# Minibinder edits against a Bacteroidales alkylhydroperoxidase

The target is an alkylhydroperoxidase from Bacteroidales.

Target sequence: MKVNLNVPFMNYKGLVITKKVEGTDVEQEQLMKDVIAPILFSGEWRDERVNALSGDEKIRAYSLSLKIYQSTGDIEISAEEALMIKEAALVLSPGGYAQIVKLIDG

Starting binder, the first baseline: MSLEDVAKKIFDRFLQLYYDQPLKEDAIIYIDDDGNFNLLLDRSNYGALSLVTPIPRYFGDYEYIITTFEDGDYAVIRLAIRKLEDQ

Predicted complex (target, then binder):
Amino acid sequence: MKVNLNVPFMNYKGLVITKKVEGTDVEQEQLMKDVIAPILFSGEWRDERVNALSGDEKIRAYSLSLKIYQSTGDIEISAEEALMIKEAALVLSPGGYAQIVKLIDG
Amino acid sequence: MSLEDVAKKIFDRFLQLYYDQPLKEDAIIYIDDDGNFNLLLDRSNYGALSLVTPIPRYFGDYEYIITTFEDGDYAVIRLAIRKLEDQ
């Protein structure tokens, strides 16, 4: 399936969520890829005390994180990769999670 | 290492993961009466910070929870830390 994670998150008012570049007055859009890729790379969505990532899962999360981070538009993802992205998105608020799932499933 | 040092490492990791920016040397960190560490950022960051759900996370022997909120001109990252017992 194809997905484009080079899109910003929206708030409940339908406005683009931004972050401030430290030391400047510049605001940047908070892109979905820039949230999901670091979560996948770090394994942050897994509680290592309850459900540690296997070595195989670490390799797949690493590879997927780089594919997402380096993307500039549509990328091809497998059903397994789509599931991993949705699981990673569970660390996000209901709005953040729903926007990721809608992007992938919709 | 001190709990404050641990808190700074956790903030640095969190900022790099979700902001692609390190913790600055002159960062404003306030310790409240409950012992929580509060990192102050410009209020414009709250939208992005509010994307993260407060769930238990781990750094070495420490368990921590991050919560976020607005306070005046600031977006606040509040960090509650406890040291895990040996097993």
């Amino acid at each position: 399936m194809k997905v484009n994670l080079n899109v910003p998150f929206m708030n409940y008012k339908g406005l683009v969520i931004t972050k401030k570049v430290e030391g400047t007055d510049v605001e940047q859009e908070q892109l979905m890829k820039d949230v999901i890729a670091p979560i996948l790379f770090s394994g942050e969505w897994r509680d290592e005390r309850v459900n540690a990532l296997s070595g195989d899962e670490k390799i797949r999360a690493y590879s997927l994180s780089l594919k997402i981070y380096q993307s500039t538009g549509d990328i091809e993802i497998s059903a397994e990769e789509a599931l991993m992205i949705k699981e990673a998105a569970l660390v996000l608020s209901p709005g953040g999670y729903a926007q990721i799932v809608k992007l992938i499933d919709g | 290492m001190s709990l404050e040092d641990v808190a700074k490492k956790i903030f640095d990791r969190f900022l790099q993961l979700y902001y692609d920016q390190p913790l600055k040397e002159d960062a404003i960190i306030y310790i409240d009466d409950d012992g929580n560490f509060n990192l102050l950022l410009d209020r414009s960051n709250y939208g992005a910070l509010s994307l993260v759900t407060p769930i238990p996370r781990y750094f070495g022997d420490y368990e921590y929870i991050i919560t976020t909120f607005e306070d005046g001109d600031y977006a606040v990252i509040r960090l509650a830390i406890r040291k895990l017992e040996d097993q």

All structures here are predicted, and every verdict on binding is computed from them rather than measured.

## 1. Leu51Phe

Problem: How does the binder fare with Leu51Phe, in its second helix?

Solution: This mutant is a far poorer predicted binder. Leu51 rests against target Phe9 and Ile17 and shares a backbone hydrogen bond with target Ser93. With phenylalanine, the model cannot place the binder reliably, perhaps because the ring is too bulky.

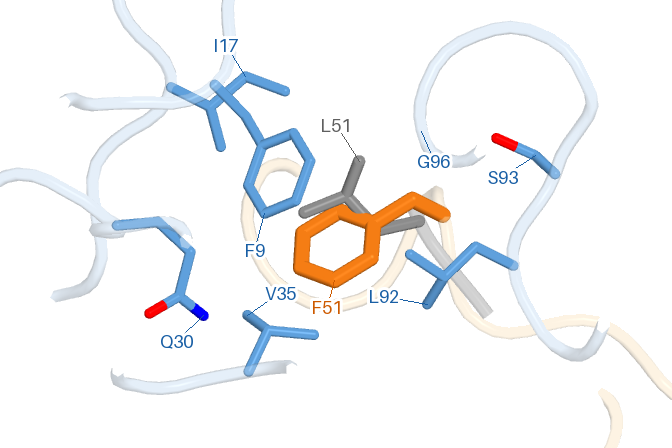
Leu51Phe, with the old side chain gray, the new one orange, and target residues including Phe9, Ile17 and Ser93 blue. Only one of the repeated predictions is pictured each time, with dashes for its possible hydrogen bonds; a bond that most other predictions lack is treated as absent in the text.

## 2. Tyr19Leu

Problem: What follows from Tyr19Leu, in the binder's first helix?

Solution: Binding becomes more likely, by the model, and this mutant becomes the baseline. Tyr19 lies against target Lys19, which leucine only grazes. The benefit may arise nearby, where binder Tyr18 gains a backbone hydrogen bond to target Gln30, and binder Pro22 and Ser44 meet target Glu22 and Glu27, respectively.

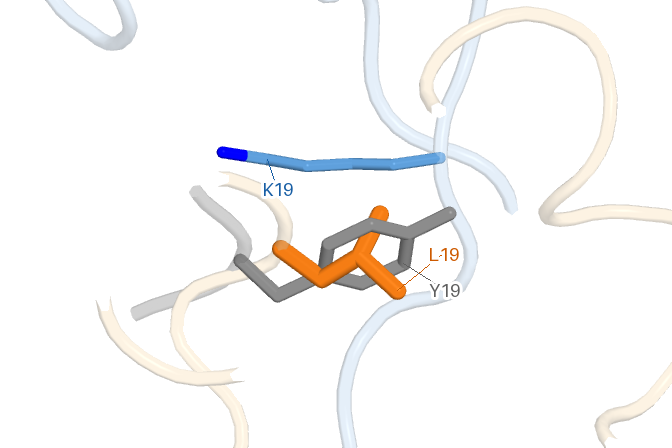
Tyr19Leu beside target Lys19.

## 3. Leu17Arg

Problem: Leu17Arg puts a positive charge on the binder's first helix. What is the effect?

Solution: The mutant is a poorer predicted binder and is set aside. Leu17 touches target Pro38 and Glu44. Arginine gives up Pro38 while adding a hydrogen bond to target Ser42 and a salt bridge to Glu44. Losses elsewhere may outweigh these gains: binder Tyr18 leaves target Ile39, and binder Asp42 loses its salt bridge to target Lys20.

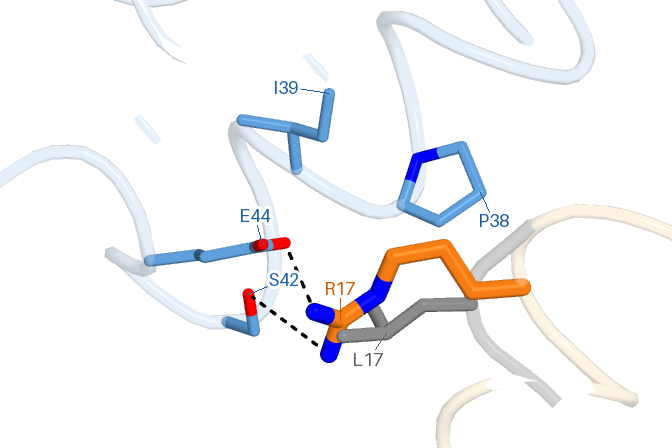
Leu17Arg with target Pro38, Ile39, Ser42 and Glu44.

## 4. Thr53Lys

Problem: How does Thr53Lys, in a binder loop, compare with the baseline?

Solution: It gives a better predicted binder and is carried forward. Both residues hydrogen-bond to target Val91, backbone to backbone, and lean on target Leu92. No new contact explains the improvement.

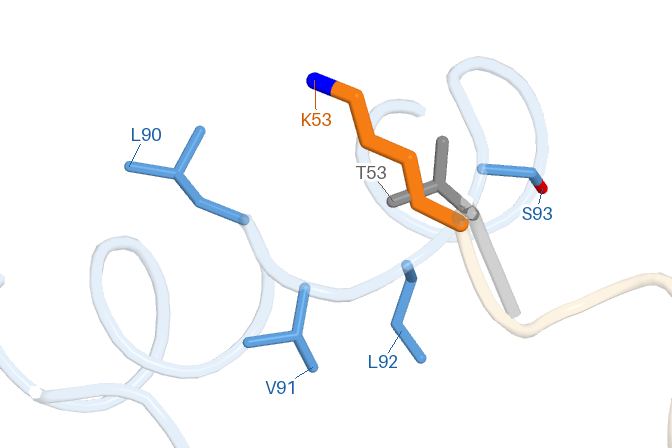
Thr53Lys alongside target Leu90, Val91, Leu92 and Ser93.

## 5. Leu51Thr and Arg57Trp

Problem: What happens when the binder takes Leu51Thr together with Arg57Trp, in its third strand?

Solution: By the model, it is much less likely to bind, so the baseline stands. No dependable bound arrangement emerges. Threonine offers less nonpolar surface to target Phe9 and Ile17, and tryptophan cannot reproduce the salt bridge from Arg57 to target Glu44. Either edit, or both, could be responsible.

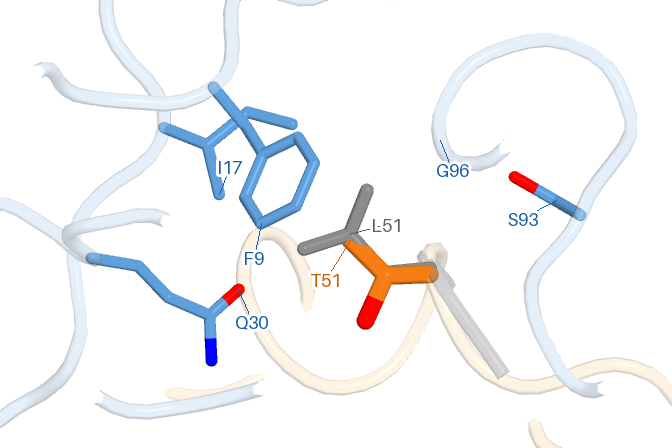
Leu51Thr near target Phe9, Ile17 and Ser93.

## 6. Asn45Tyr

Problem: Does Asn45Tyr, in the binder's second helix, help or hurt?

Solution: It makes a poorer predicted binder and is not kept. Asn45 hydrogen-bonds to the backbone of target Lys20, whereas tyrosine simply rests against that residue. Binder Tyr18 also loses its bond to target Gln30. A small amide seems better suited to reaching this stretch of backbone.

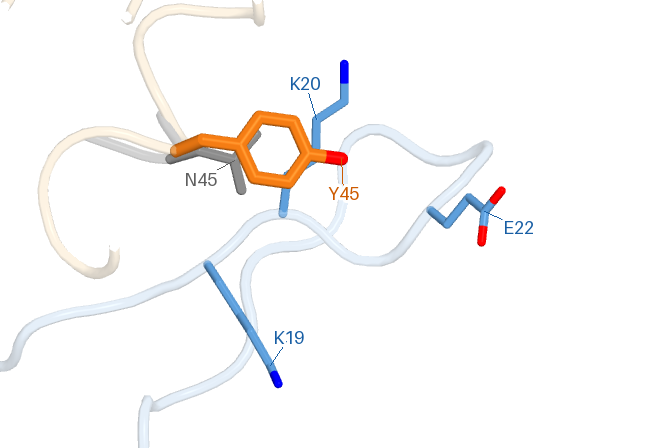
Asn45Tyr with target Lys19, Lys20 and Glu22.

## 7. Arg13His and Leu17Asn

Problem: Arg13His and Leu17Asn both alter the binder's first helix. How does the pair do?

Solution: The model rates this mutant less likely to bind, and neither edit is retained. Arg13 forms a salt bridge with target Glu44, but histidine finds no lasting partner. Asn17 keeps leucine's contact with target Pro38 and loses the one with Glu44. Both edits thus withdraw from Glu44, and binder Tyr18, which now bonds to it, apparently cannot compensate.

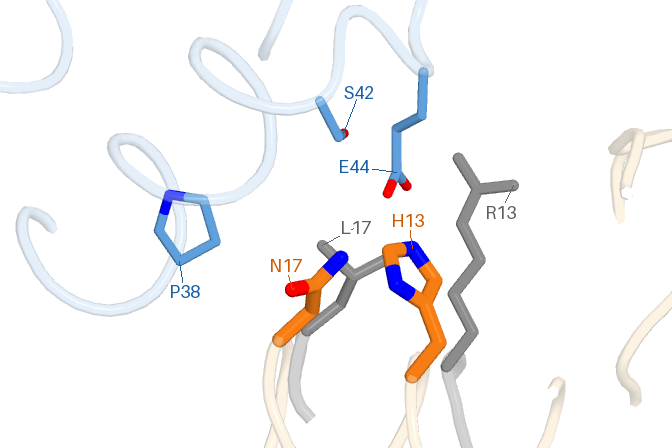
Arg13His and Leu17Asn with target Pro38, Ser42 and Glu44.

## 8. Lys53Asp and Thr68Val

Problem: What comes of reversing a binder charge with Lys53Asp, alongside Thr68Val in the fourth strand?

Solution: The mutant is about as likely to bind, by the model, and the baseline stays. Asp53 preserves the backbone bond to target Val91 and the contact with Leu92, and also touches Ser93. Binder position 68 has no steady target contact with either residue. A hold made through the backbone may explain why position 53 appears to accept either charge.

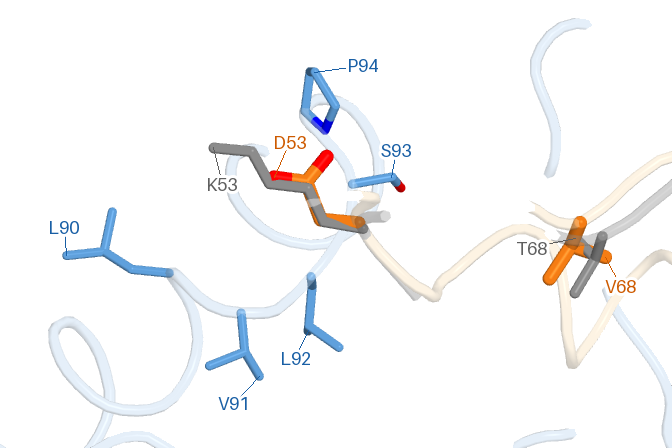
Lys53Asp and Thr68Val, shown with target Leu90 through Pro94.

## 9. Asp42Lys

Problem: How does the binder respond to Asp42Lys, a charge reversal in its second strand?

Solution: The result is a poorer predicted binder, so aspartate stays. Asp42 forms a salt bridge with target Lys20. Lysine pairs with target Asp25 instead, but sits close to the like charge of Lys20, and binder Asn45 loses its bond to that residue's backbone. The new pairing probably cannot repay this disruption.

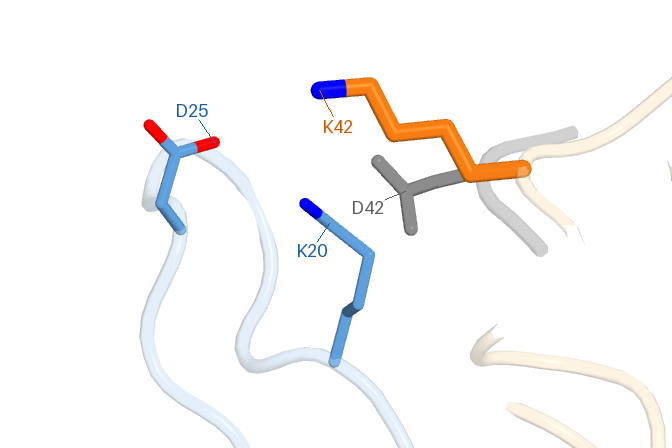
Asp42Lys with target Lys20 and Asp25.

## 10. Ile55Arg

Problem: Ile55Arg swaps a nonpolar residue in a binder loop for a charged one. What results?

Solution: The model finds binding more likely, making this mutant the new baseline. Arginine keeps isoleucine's contact with target Val91 and adds a hydrogen bond to the backbone of target Glu44. Its long stem plausibly supplies the packing while its tip reaches a carbonyl oxygen.

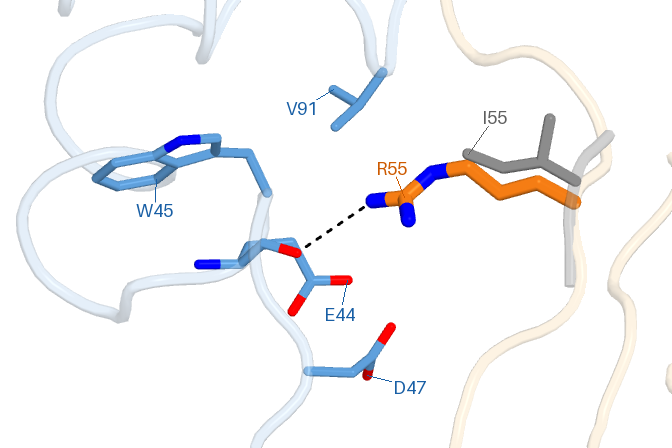
Ile55Arg among target Glu44, Trp45, Asp47 and Val91.

## 11. Leu51Gln

Problem: What does the polar edit Leu51Gln do in the binder's second helix?

Solution: It yields a much poorer predicted binder and is dropped. Glutamine retains the contacts with target Phe9, Ile17 and Ser93, and even adds a hydrogen bond to target Gln30. However, binder Lys53 loses touch with target Leu90 and Leu92. Burying an amide among nonpolar side chains probably costs more than the new bond returns.

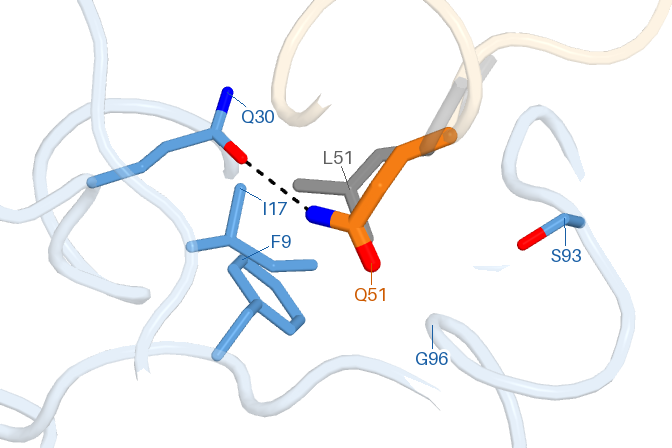
Leu51Gln with target Phe9, Ile17, Gln30 and Ser93.

## 12. Asn45Leu and Ala48Leu

Problem: How do Asn45Leu and Ala48Leu fare together in the binder's second helix?

Solution: Binding is far less likely, by the model, and the baseline holds. Leu45 cannot make asparagine's hydrogen bond to target Lys20. Ala48 sits against target Lys19 and Gln30, but Leu48 keeps only Gln30. The missing bond and crowding at position 48 may both matter, and this mutant cannot separate them.

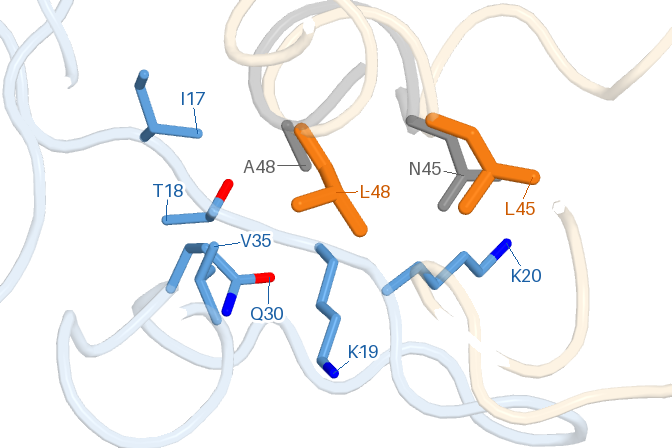
Asn45Leu and Ala48Leu near target Lys19, Lys20 and Gln30.

## 13. Arg57Asp and Tyr58Gln

Problem: What is the effect of Arg57Asp with Tyr58Gln, neighbors in the binder's third strand?

Solution: Together they make a far poorer predicted binder, and both are discarded. Arg57 offers target Glu44 a salt bridge and a hydrogen bond, whereas aspartate confronts it with a like charge. Tyr58 spreads across target Asp47, Arg49 and Val50, while glutamine engages only Arg49. Repulsion and reduced packing are both plausible causes.

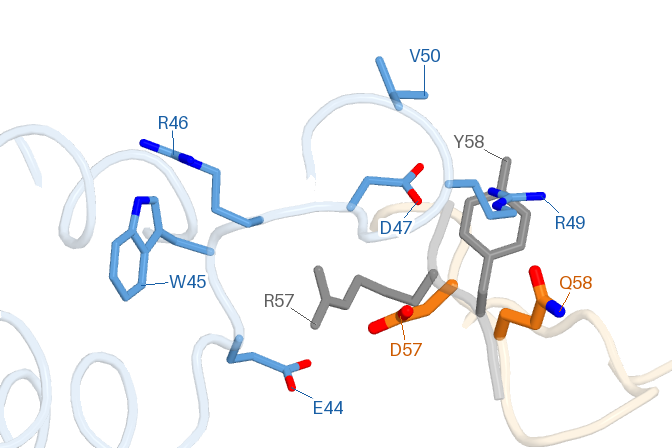
Arg57Asp and Tyr58Gln with target Glu44, Asp47, Arg49 and Val50.

## 14. Ala48Tyr

Problem: Ala48Tyr adds an aromatic ring to the binder's second helix. How does it compare?

Solution: This mutant is much less likely to bind, by the model, so alanine remains. Ala48 nestles against target Lys19 and Gln30, but with tyrosine the predicted complex is too uncertain to read. The likely reason is a lack of room.

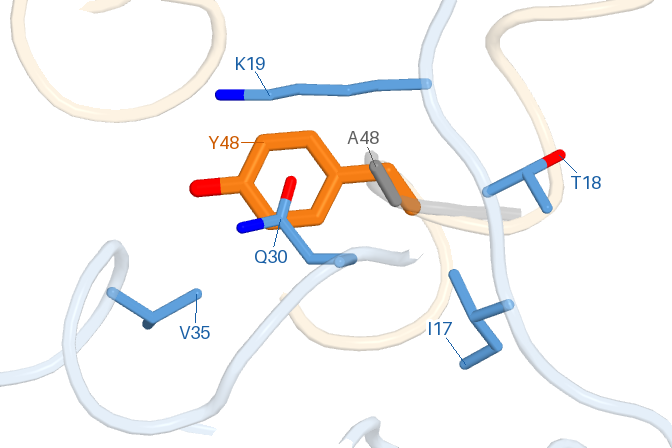
Ala48Tyr beside target Ile17, Lys19 and Gln30.

## 15. Leu19Ala

Problem: What happens when Leu19Ala shortens a side chain in the binder's first helix?

Solution: A poorer predicted binder results, and leucine is kept. Leucine only brushes target Lys19, and alanine hardly reaches target Lys20, so the effect may be indirect. Although new salt bridges form elsewhere, binder Asp42 parts from target Lys20, and binder Ser44 from target Glu27.

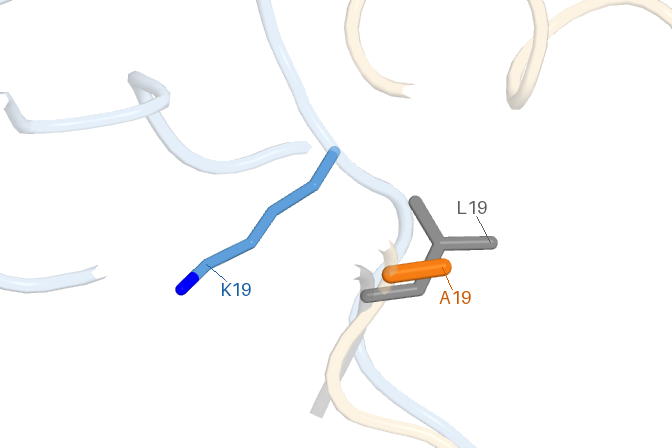
Leu19Ala next to target Lys19.

## 16. Leu17Ile and Pro22Tyr

Problem: How does the binder do with Leu17Ile in its first helix and Pro22Tyr in the following loop?

Solution: It is a better predicted binder, and both edits enter the baseline. Binder Ile17 keeps the contacts with target Pro38 and Glu44 and adds Ser42. Where Pro22 leans on target Glu22, Tyr22 hydrogen-bonds to it through its own backbone. Binder Tyr18 also gains contacts with target Glu44 and Val91. Neither edit can be credited alone.

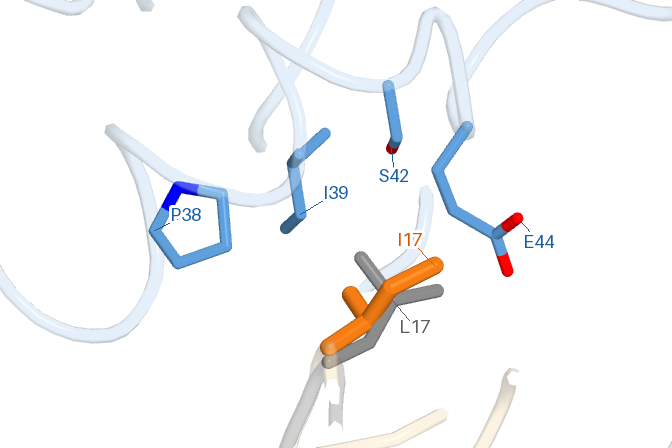
Leu17Ile with target Pro38, Ile39, Ser42 and Glu44.

## 17. Arg57Tyr

Problem: What follows from Arg57Tyr, in the binder's third strand?

Solution: The model makes this mutant far less likely to bind, leaving the baseline unchanged. Arg57 forms salt bridges with target Glu44 and Asp47 and hydrogen-bonds to the backbones of target Glu44 and Arg46. Tyrosine merely touches Glu44, which suggests that a neutral ring cannot replace a positive charge at this acidic loop.

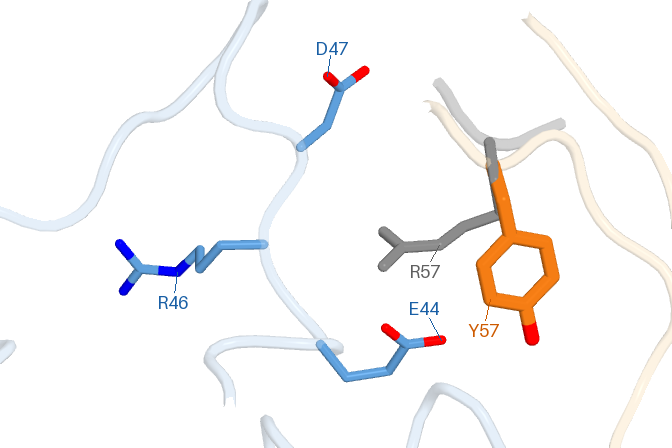
Arg57Tyr with target Glu44, Arg46 and Asp47.

## The best design and what the predictions favor

The best design carries Leu17Ile, Tyr19Leu, Pro22Tyr, Thr53Lys and Ile55Arg, and is a far better predicted binder than the start.

Final sequence: MSLEDVAKKIFDRFLQIYLDQYLKEDAIIYIDDDGNFNLLLDRSNYGALSLVKPRPRYFGDYEYIITTFEDGDYAVIRLAIRKLEDQ

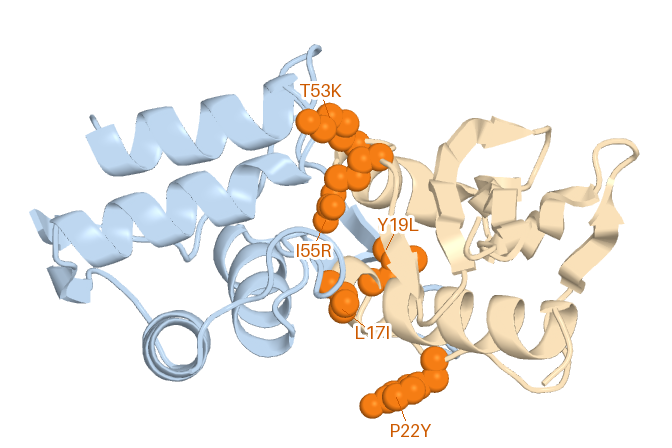
The whole final complex, with the target pale blue, the binder pale orange, and side chains that differ from the start as orange spheres.

The predictions favor a close nonpolar fit along the binder's second helix. Leucine suits position 51, against target Phe9 and Ile17, and small alanine suits position 48. An aromatic ring at either position, or a polar side chain at 51, is strongly disfavored.

At the target loop bearing Glu44 and Asp47, they favor arginine at binder positions 57 and 55. Binder Arg13 and Tyr58 also appear worth keeping, though each is edited only as part of a pair. At target Lys20, they favor a negative charge at binder position 42 and a small hydrogen-bonding amide at 45.

In the binder's first helix, medium-sized aliphatic residues do best at 17 and 19, with Ile17 and loop residue Tyr22 supported only in combination. Binder position 53 holds target Val91 through its backbone and seems tolerant of charge, with lysine preferred over threonine. Throughout, the predictions caution against adding a hydrogen bond or salt bridge at the expense of an existing nonpolar fit or charge pair.